# A nanobody against a kinesin light chain

Our target comes from the kinesin light chain of Rotaria sp. Silwood2: MGADKLVETLNVFQQAVDMLERFPNHDDLGYYISYMGTVKDKMGHYDEALHLYQRAKEAKRAAGISDDHPDMAKSTRDIAYVYMKQARWDEAFNALQEVKNIQERILLPTHPDFARTLFTIGVVVRSQGHYDQAIEYMDRT

Our starting binder is this nanobody: QVQLQESGGGLVQAGGSLRLSCAASGSYLYYYQMGWYRQAPGKQREFVAISQGEDLSYAGSVKGRFTISRDNAKNTVYLQMNSLEPEDTAVYYCNVRSMFRNYWGQGTQVTVSA

Here is the predicted structure of the unmutated complex.
């Protein structure tokens, strides 16, 4: 039941991407590719999800979305979460540091997403075995 | 079918303030990402301020000077622009977006004189 819904959703977005790829600067192309990445992530197809998320970032850039745009930060966060699911802690840490740096520039200091990012970095650092650093990140939330 | 109408642009001296408005007509879009973008002559359109519900984001060049807000009763989103600089001169566009919908206004000119 859930798997059938995911496959149907994937087909709908694949059709939209097929149509939009003739217009690589189209505003919506990167967003549809991002959602296909989310579907692959939910299906547990992590390498495909990572490929789609990276392609989505490129399509967003081609449409004029800067690297400091909150939707670009979200794409990088999605990549980090997939790395975490794969236990690729160093890659996840690097992606989350990029998200943190963007958020420091574009979010007000009290924004709850900043605290969520710091907590997530703490989870990754704990999984790397750096327990004192993990406590420091989590206490800042 | 949503139509967006920007207003409130104009000419202002550096250090001045303006308030832009974007009125949405048609179906109301409470859950959509709503925001402001700008495009100076010869430059790419860049994001200025975005609201995803109560989640607010600002370009670094305007953070602390500009404030995005919305009035749900009027289907309207606002951009309060304080401490304006000549570098803020651009056409400002309202944008409303969801996963399946993407709407742009026609733009309003803001000109900041030295």
């Amino acid at each position: 039941m859930g798997a059938d819904k995911l496959v149907e959703t994937l087909n709908v977005f694949q059709q939209a991407v097929d149509m939009l790829e003739r217009f690589p600067n189209h505003d919506d192309l990167g967003y549809y590719i991002s959602y296909m990445g989310t579907v692959k992530d939910k299906m547990g197809h992590y390498d495909e999800a990572l490929h789609l998320y990276q392609r989505a970032k490129e399509a967003k850039r081609a449409a004029g979305i800067s690297d400091d745009h909150p939707d670009m930060a979200k794409s990088t966060r999605d990549i980090a979460y997939v790395y975490m699911k794969q236990a690729r802690w160093d890659e996840a840490f690097n992606a989350l540091q990029e998200v943190k740096n963007i958020q420091e520039r574009i979010l007000l200091p009290t924004h709850p997403d900043f605290a969520r990012t710091l907590f997530t970095i703490g989870v990754v650092v704990r999984s790397q075995g750096h327990y004192d650093q993990a406590i420091e990140y989590m206490d800042r939330t | 079918q949503v139509q967006l109408q920007e207003s409130g642009g104009g000419l202002v001296q550096a250090g001045g303030s303006l308030r832009l408005s974007c009125a949405a007509s048609g179906s109301y879009l409470y859950y959509y990402q709503m925001g402001w973008y700008r495009q100076a002559p010869g430059k790419q359109r860049e994001f200025v301020a975005i609201s995803q519900g109560e989640d607010l984001s600002y370009a670094g060049s305007v953070k602390g000077r500009f404030t995005i807000s919305r009035d749900n009763a009027k289907n309207t989103v606002y951009l309060q622009m304080n401490s304006l600089e000549p570098e803020d001169t651009a056409v400002y566009y309202c944008n409303v977006r969801s996963m399946f919908r993407n709407y742009w206004g026609q733009g309003t000119q803001v000109t900041v004189s030295a």

Residues are numbered sequentially along each chain, not by an antibody scheme. Every structure here, and every gain or loss, is computed rather than measured.

Picture the site as three patches. The nanobody's CDR3 loop meets the target's acidic Asp27 and Asp28 and aromatic Phe13, Tyr31 and Tyr35. CDR1, CDR2 and framework residues gather around target His69, Pro70 and Asp71. Binder Tyr58 and Lys63 hydrogen-bond to the backbone of the target stretch from Glu104 to Leu108.

## The CDR2 edge and the CDR3 loop

We begin with Tyr58→Phe + Met99→Gly, which ranks higher than the start and becomes the current lead. Phe58 keeps the backbone hydrogen bond to target Ile106 and still rests on Leu108, so neither contact needs the hydroxyl. Gly99 gives up methionine's packing against target Phe13 and Tyr35, while binder Phe100 takes up contact with Tyr35. Glycine may let the loop settle differently, but we cannot credit either substitution alone.

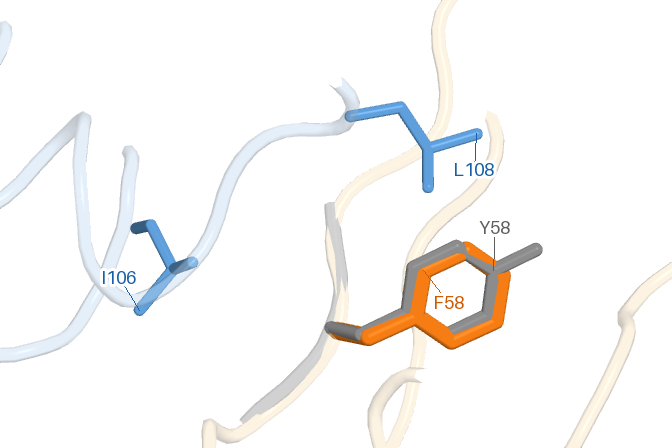
Tyr58→Phe beside target Ile106 and Leu108, with the old side chain gray, the new one orange and target residues blue. In every panel, a dashed line is a polar contact in that particular model; some don't hold up in repeat predictions, and the text doesn't count them.

Round two, Asn102→Ser, is favored by the calculation and is carried forward. Serine keeps the hydrogen bonding to target Asp28 but releases Asp27. Binder Arg97 now bonds to the backbone of that Asp27 and moves its salt bridge from target Asp71 to Asp28. Perhaps the shorter side chain makes room for arginine at this acidic pair.

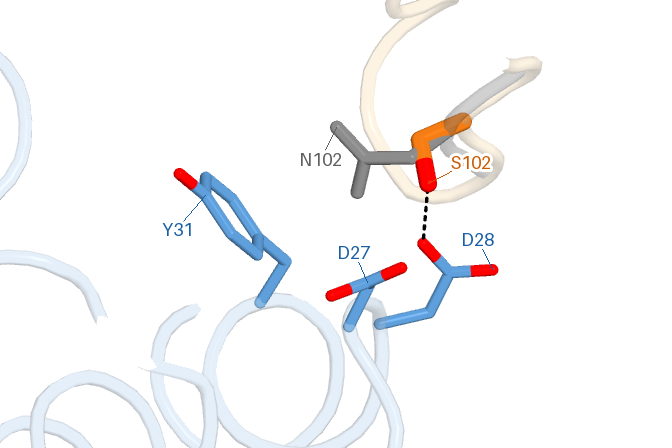
Asn102→Ser with target Asp27, Asp28 and Tyr31.

Next, Arg97→Val + Phe100→Ile ranks far lower. Valine cannot replace the salt bridge to target Asp28, and isoleucine lacks the ring that lies against target Phe13, Tyr31, Tyr32 and Tyr35. The variant cannot be placed reliably on the target, so we can only infer that these losses matter.

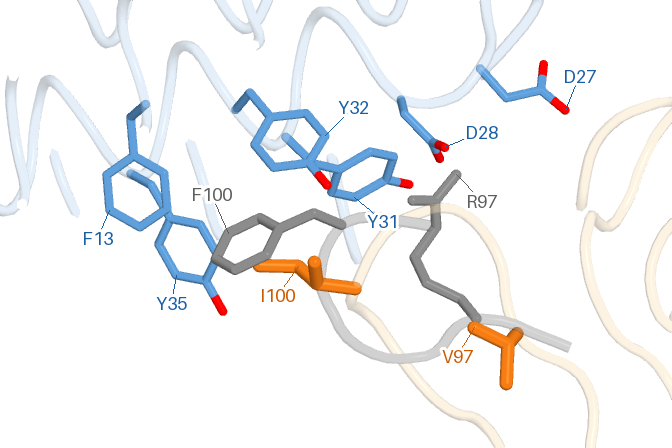
Arg97→Val + Phe100→Ile with target Phe13, Asp27, Asp28, Tyr31, Tyr32 and Tyr35.

In round four, Gln52→Glu + Phe100→Pro is predicted to stabilize the complex, and both substitutions join the current lead. Where glutamine has no lasting partner, Glu52 forms a salt bridge with target Lys74, despite the nearby negative charge of target Asp71. Pro100 loses target Phe13 but stays against Tyr31, Tyr32 and Tyr35, while binder Arg97 drops its bond to the target backbone. Proline packs well on aromatic rings and restrains a loop, so either substitution could contribute.

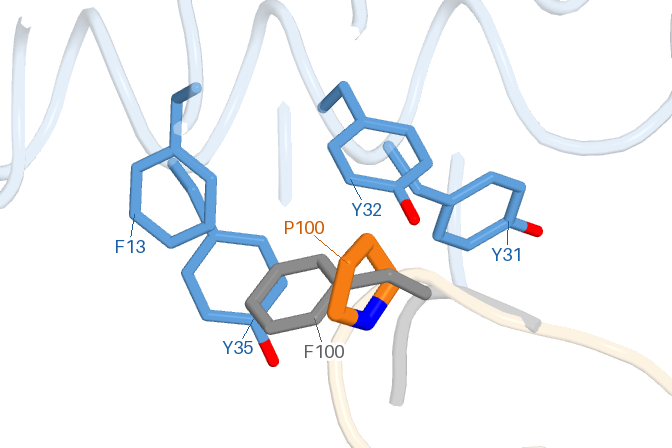
Phe100→Pro among target Phe13, Tyr31, Tyr32 and Tyr35.

Now take Arg97→Ser alone: it is expected to be a much weaker binder. Arginine pairs its charge with target Asp28 and lies along target Tyr31, and a short, neutral serine is poorly equipped for either job. No trustworthy arrangement of the complex emerges, and this time the damage traces to position 97 itself.

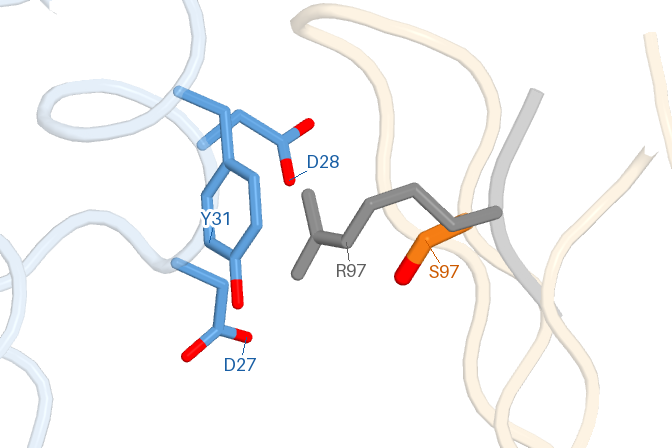
Arg97→Ser, overlaid on the earlier design's pose, with target Asp27, Asp28 and Tyr31.

## Positions 57 and 58, alongside CDR3

Round six brings Ser57→Arg + Arg101→Phe, which the calculation strongly disfavors. Arg57 keeps serine's contact with target Pro70, reaches Leu107 and forms a salt bridge with Asp113. Position 101 only grazes the target with either side chain. Elsewhere, binder Glu52 loses target Lys74 and binder Lys63 leaves target Leu108, so the new contacts may come at the expense of more useful ones.

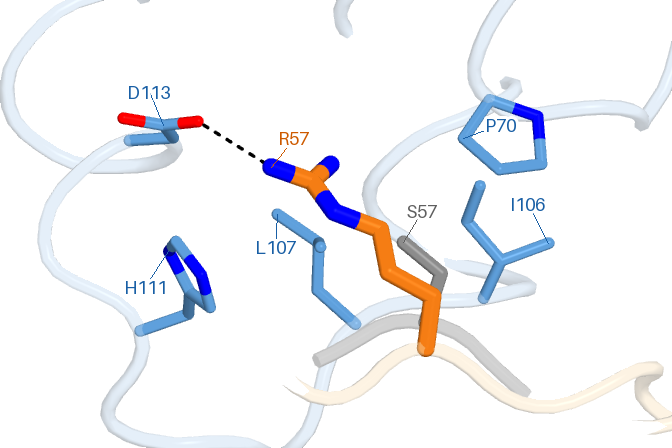
Ser57→Arg with target Pro70, Ile106, Leu107, His111 and Asp113.

With Phe58→Val + Arg101→Trp, the design ranks lower. Valine preserves the backbone bond to target Ile106, but both it and binder Lys63 are out of contact with target Leu108. Binder Leu56 now touches that leucine, and Trp101 gains a hydrogen bond to target Tyr32, apparently without making up the difference.

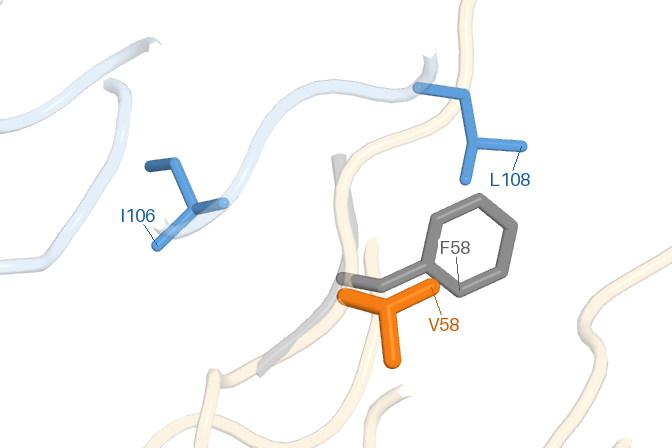
Phe58→Val beside target Ile106 and Leu108.

Round eight, Phe58→Leu + Arg97→Gly, is predicted to destabilize the complex severely. There is no dependable structure from which to read new contacts. Glycine removes the side chain that engages target Asp28 and Tyr31, a likely cause given round five, though Leu58 may share the blame.

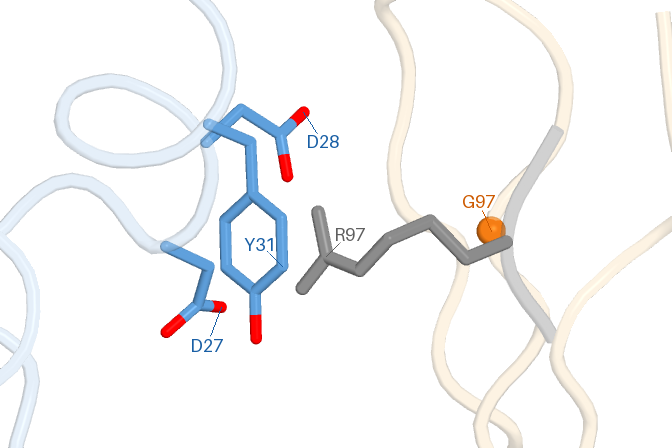
Arg97→Gly, overlaid on the earlier design's pose, with target Asp27, Asp28 and Tyr31.

Ser57→Met + Gly99→Met comes next and is disfavored. Met57 extends beyond target Pro70 to Leu107. The restored Met99 merely brushes target Phe13, where glycine brushes Tyr35, and does not recover its original packing. The contacts offer no clear explanation for the decline.

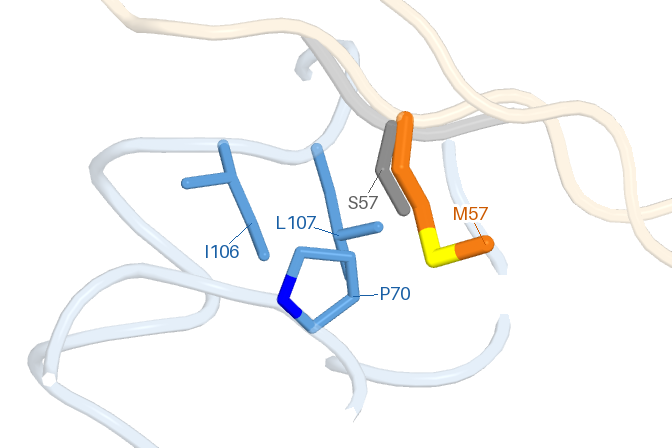
Ser57→Met with target Pro70, Ile106 and Leu107.

Round ten tests Ser57→Trp by itself, and the prediction is a weaker binder. The large ring covers target Pro70, Ile106 and Leu107, and binder Asp55 gains a hydrogen bond to target His111, but binder Glu52 loses its salt bridge. Bulk at 57 may nudge CDR2 out of its preferred seat, so touching more of the target need not help.

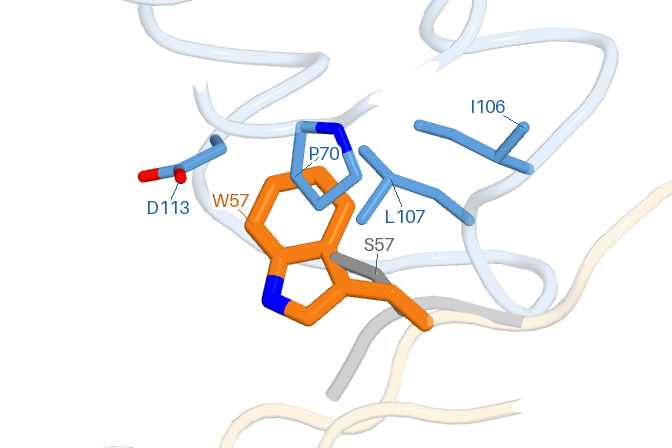
Ser57→Trp with target Pro70, Ile106, Leu107 and Asp113.

What about Ser57→Arg + Phe58→Tyr? It ranks far below the current lead. Arg57 again pairs with target Asp113, and binder Glu52 again parts from target Lys74. Tyr58 only skims target Ile106, without the backbone bond or the Leu108 packing, and binder Lys63 loses its bond to target Glu104. Both Arg57 variants fall sharply, which casts suspicion on arginine without isolating it.

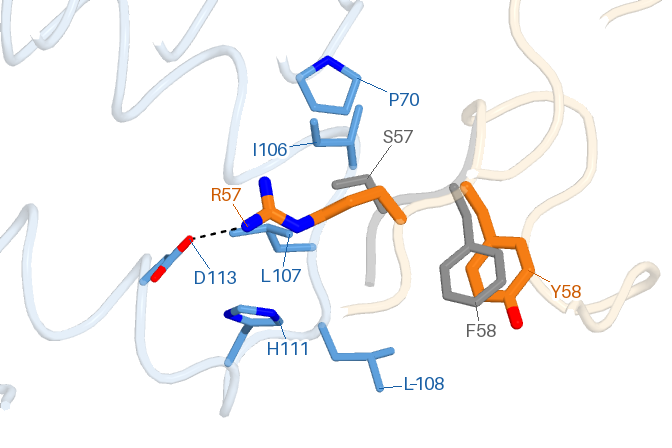
Ser57→Arg + Phe58→Tyr with target Pro70, Ile106, Leu107, Leu108, His111 and Asp113.

## Around the target's tyrosines, Lys74 and Leu108

In round twelve, the binder's Tyr32→Asp + Phe58→Tyr is predicted to destabilize the complex. Here Tyr58 keeps the same contacts as phenylalanine. Binder Tyr32 lightly touches target Tyr31, Tyr35 and Lys74, whereas aspartate finds no regular partner. The lost ring might support the neighboring loops, but such faint contacts do not settle the cause.

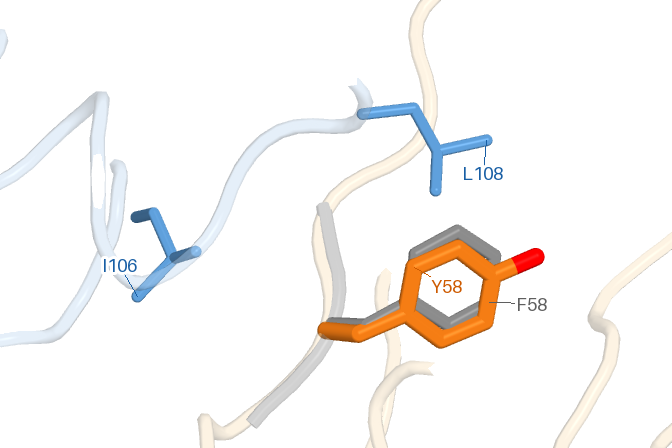
Phe58→Tyr beside target Ile106 and Leu108.

The pair Glu52→Trp + Pro100→Asn is heavily disfavored by the calculation. Tryptophan gives up the salt bridge to target Lys74 and finds nothing steady in return. Asn100 still meets target Tyr31 and Tyr32 but loses Tyr35. The missing charge pair and the reduced packing could both be costly.

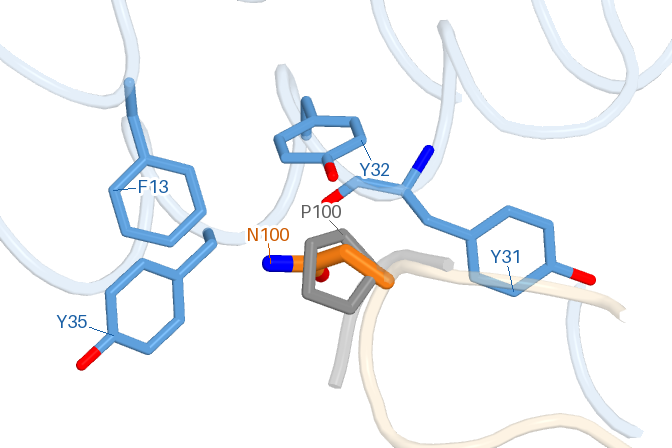
Pro100→Asn among target Phe13, Tyr31, Tyr32 and Tyr35.

Round fourteen, Phe58→Gln + Gly99→Ala, is expected to give a weaker binder. Ala99 gains packing and a backbone hydrogen bond with target Tyr35. Gln58 holds the backbone bond to target Ile106, but it and binder Lys63 lose target Leu108, which binder Leu56 picks up. The resemblance to the Val58 variant suggests that a ring at 58 is valuable.

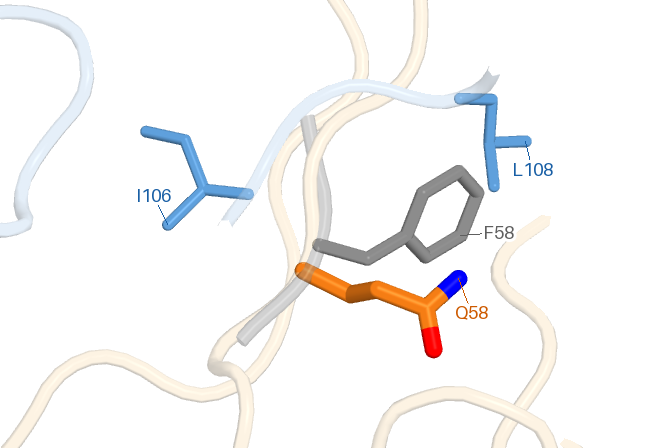
Phe58→Gln beside target Ile106 and Leu108.

With Tyr32→Arg + Pro100→Thr, the binder ranks much lower. Arg32 makes no lasting contact, Thr100 retains only a glancing touch on target Tyr31, and binder Lys63 slips off target Leu108. As with asparagine, a polar replacement for proline seems to fit the tyrosine patch poorly, though neither is tested alone.

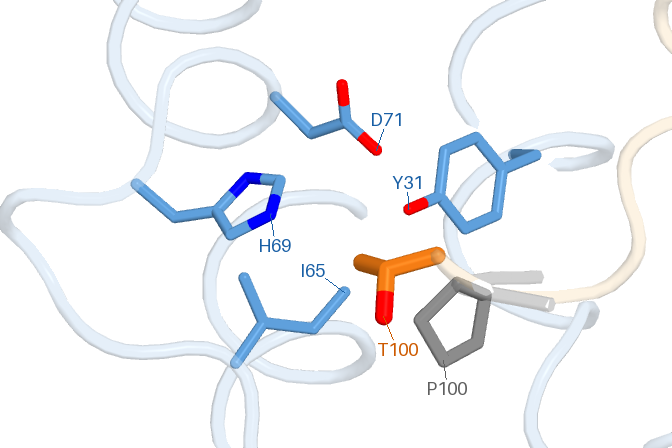
Pro100→Thr, with the old binder overlaid on the new pose, near target Tyr31, Ile65, His69 and Asp71.

## The whole interface

The best design is the one from round four, carrying Gln52→Glu + Tyr58→Phe + Met99→Gly + Phe100→Pro + Asn102→Ser. It ranks far higher than the start, and its interface is predicted with confidence.

Here is its sequence: QVQLQESGGGLVQAGGSLRLSCAASGSYLYYYQMGWYRQAPGKQREFVAISEGEDLSFAGSVKGRFTISRDNAKNTVYLQMNSLEPEDTAVYYCNVRSGPRSYWGQGTQVTVSA

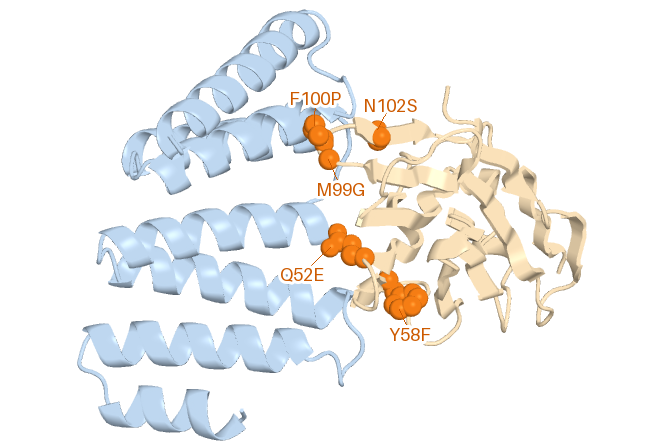
The final complex, with the target pale blue, the binder pale orange and side chains that differ from the start as orange spheres.

So what does this target want? At its acidic patch, the predictions favor binder Arg97 paired with target Asp28, with a small, polar Ser102 alongside. They favor designs with a compact proline at 100 against the target's tyrosines, glycine at 99, an acid at 52 facing target Lys74, and phenylalanine at 58 against target Leu108, although those choices are only tested in combination.

Unchanged binder residues supply much of the remaining modelled interface. Gln33 and Tyr37 hydrogen-bond to target Asp71 and His69, hydrophobic Phe47 and Ile50 cover target His69 and Pro70, Lys63 holds the target backbone, and Arg45 and Trp104 engage target Asp27.

The predictions argue against removing Arg97, enlarging Ser57, or trading the rings at binder positions 32, 58 and 100 for polar or charged side chains. They favor keeping the existing salt bridges and aromatic packing intact over reaching for extra contacts.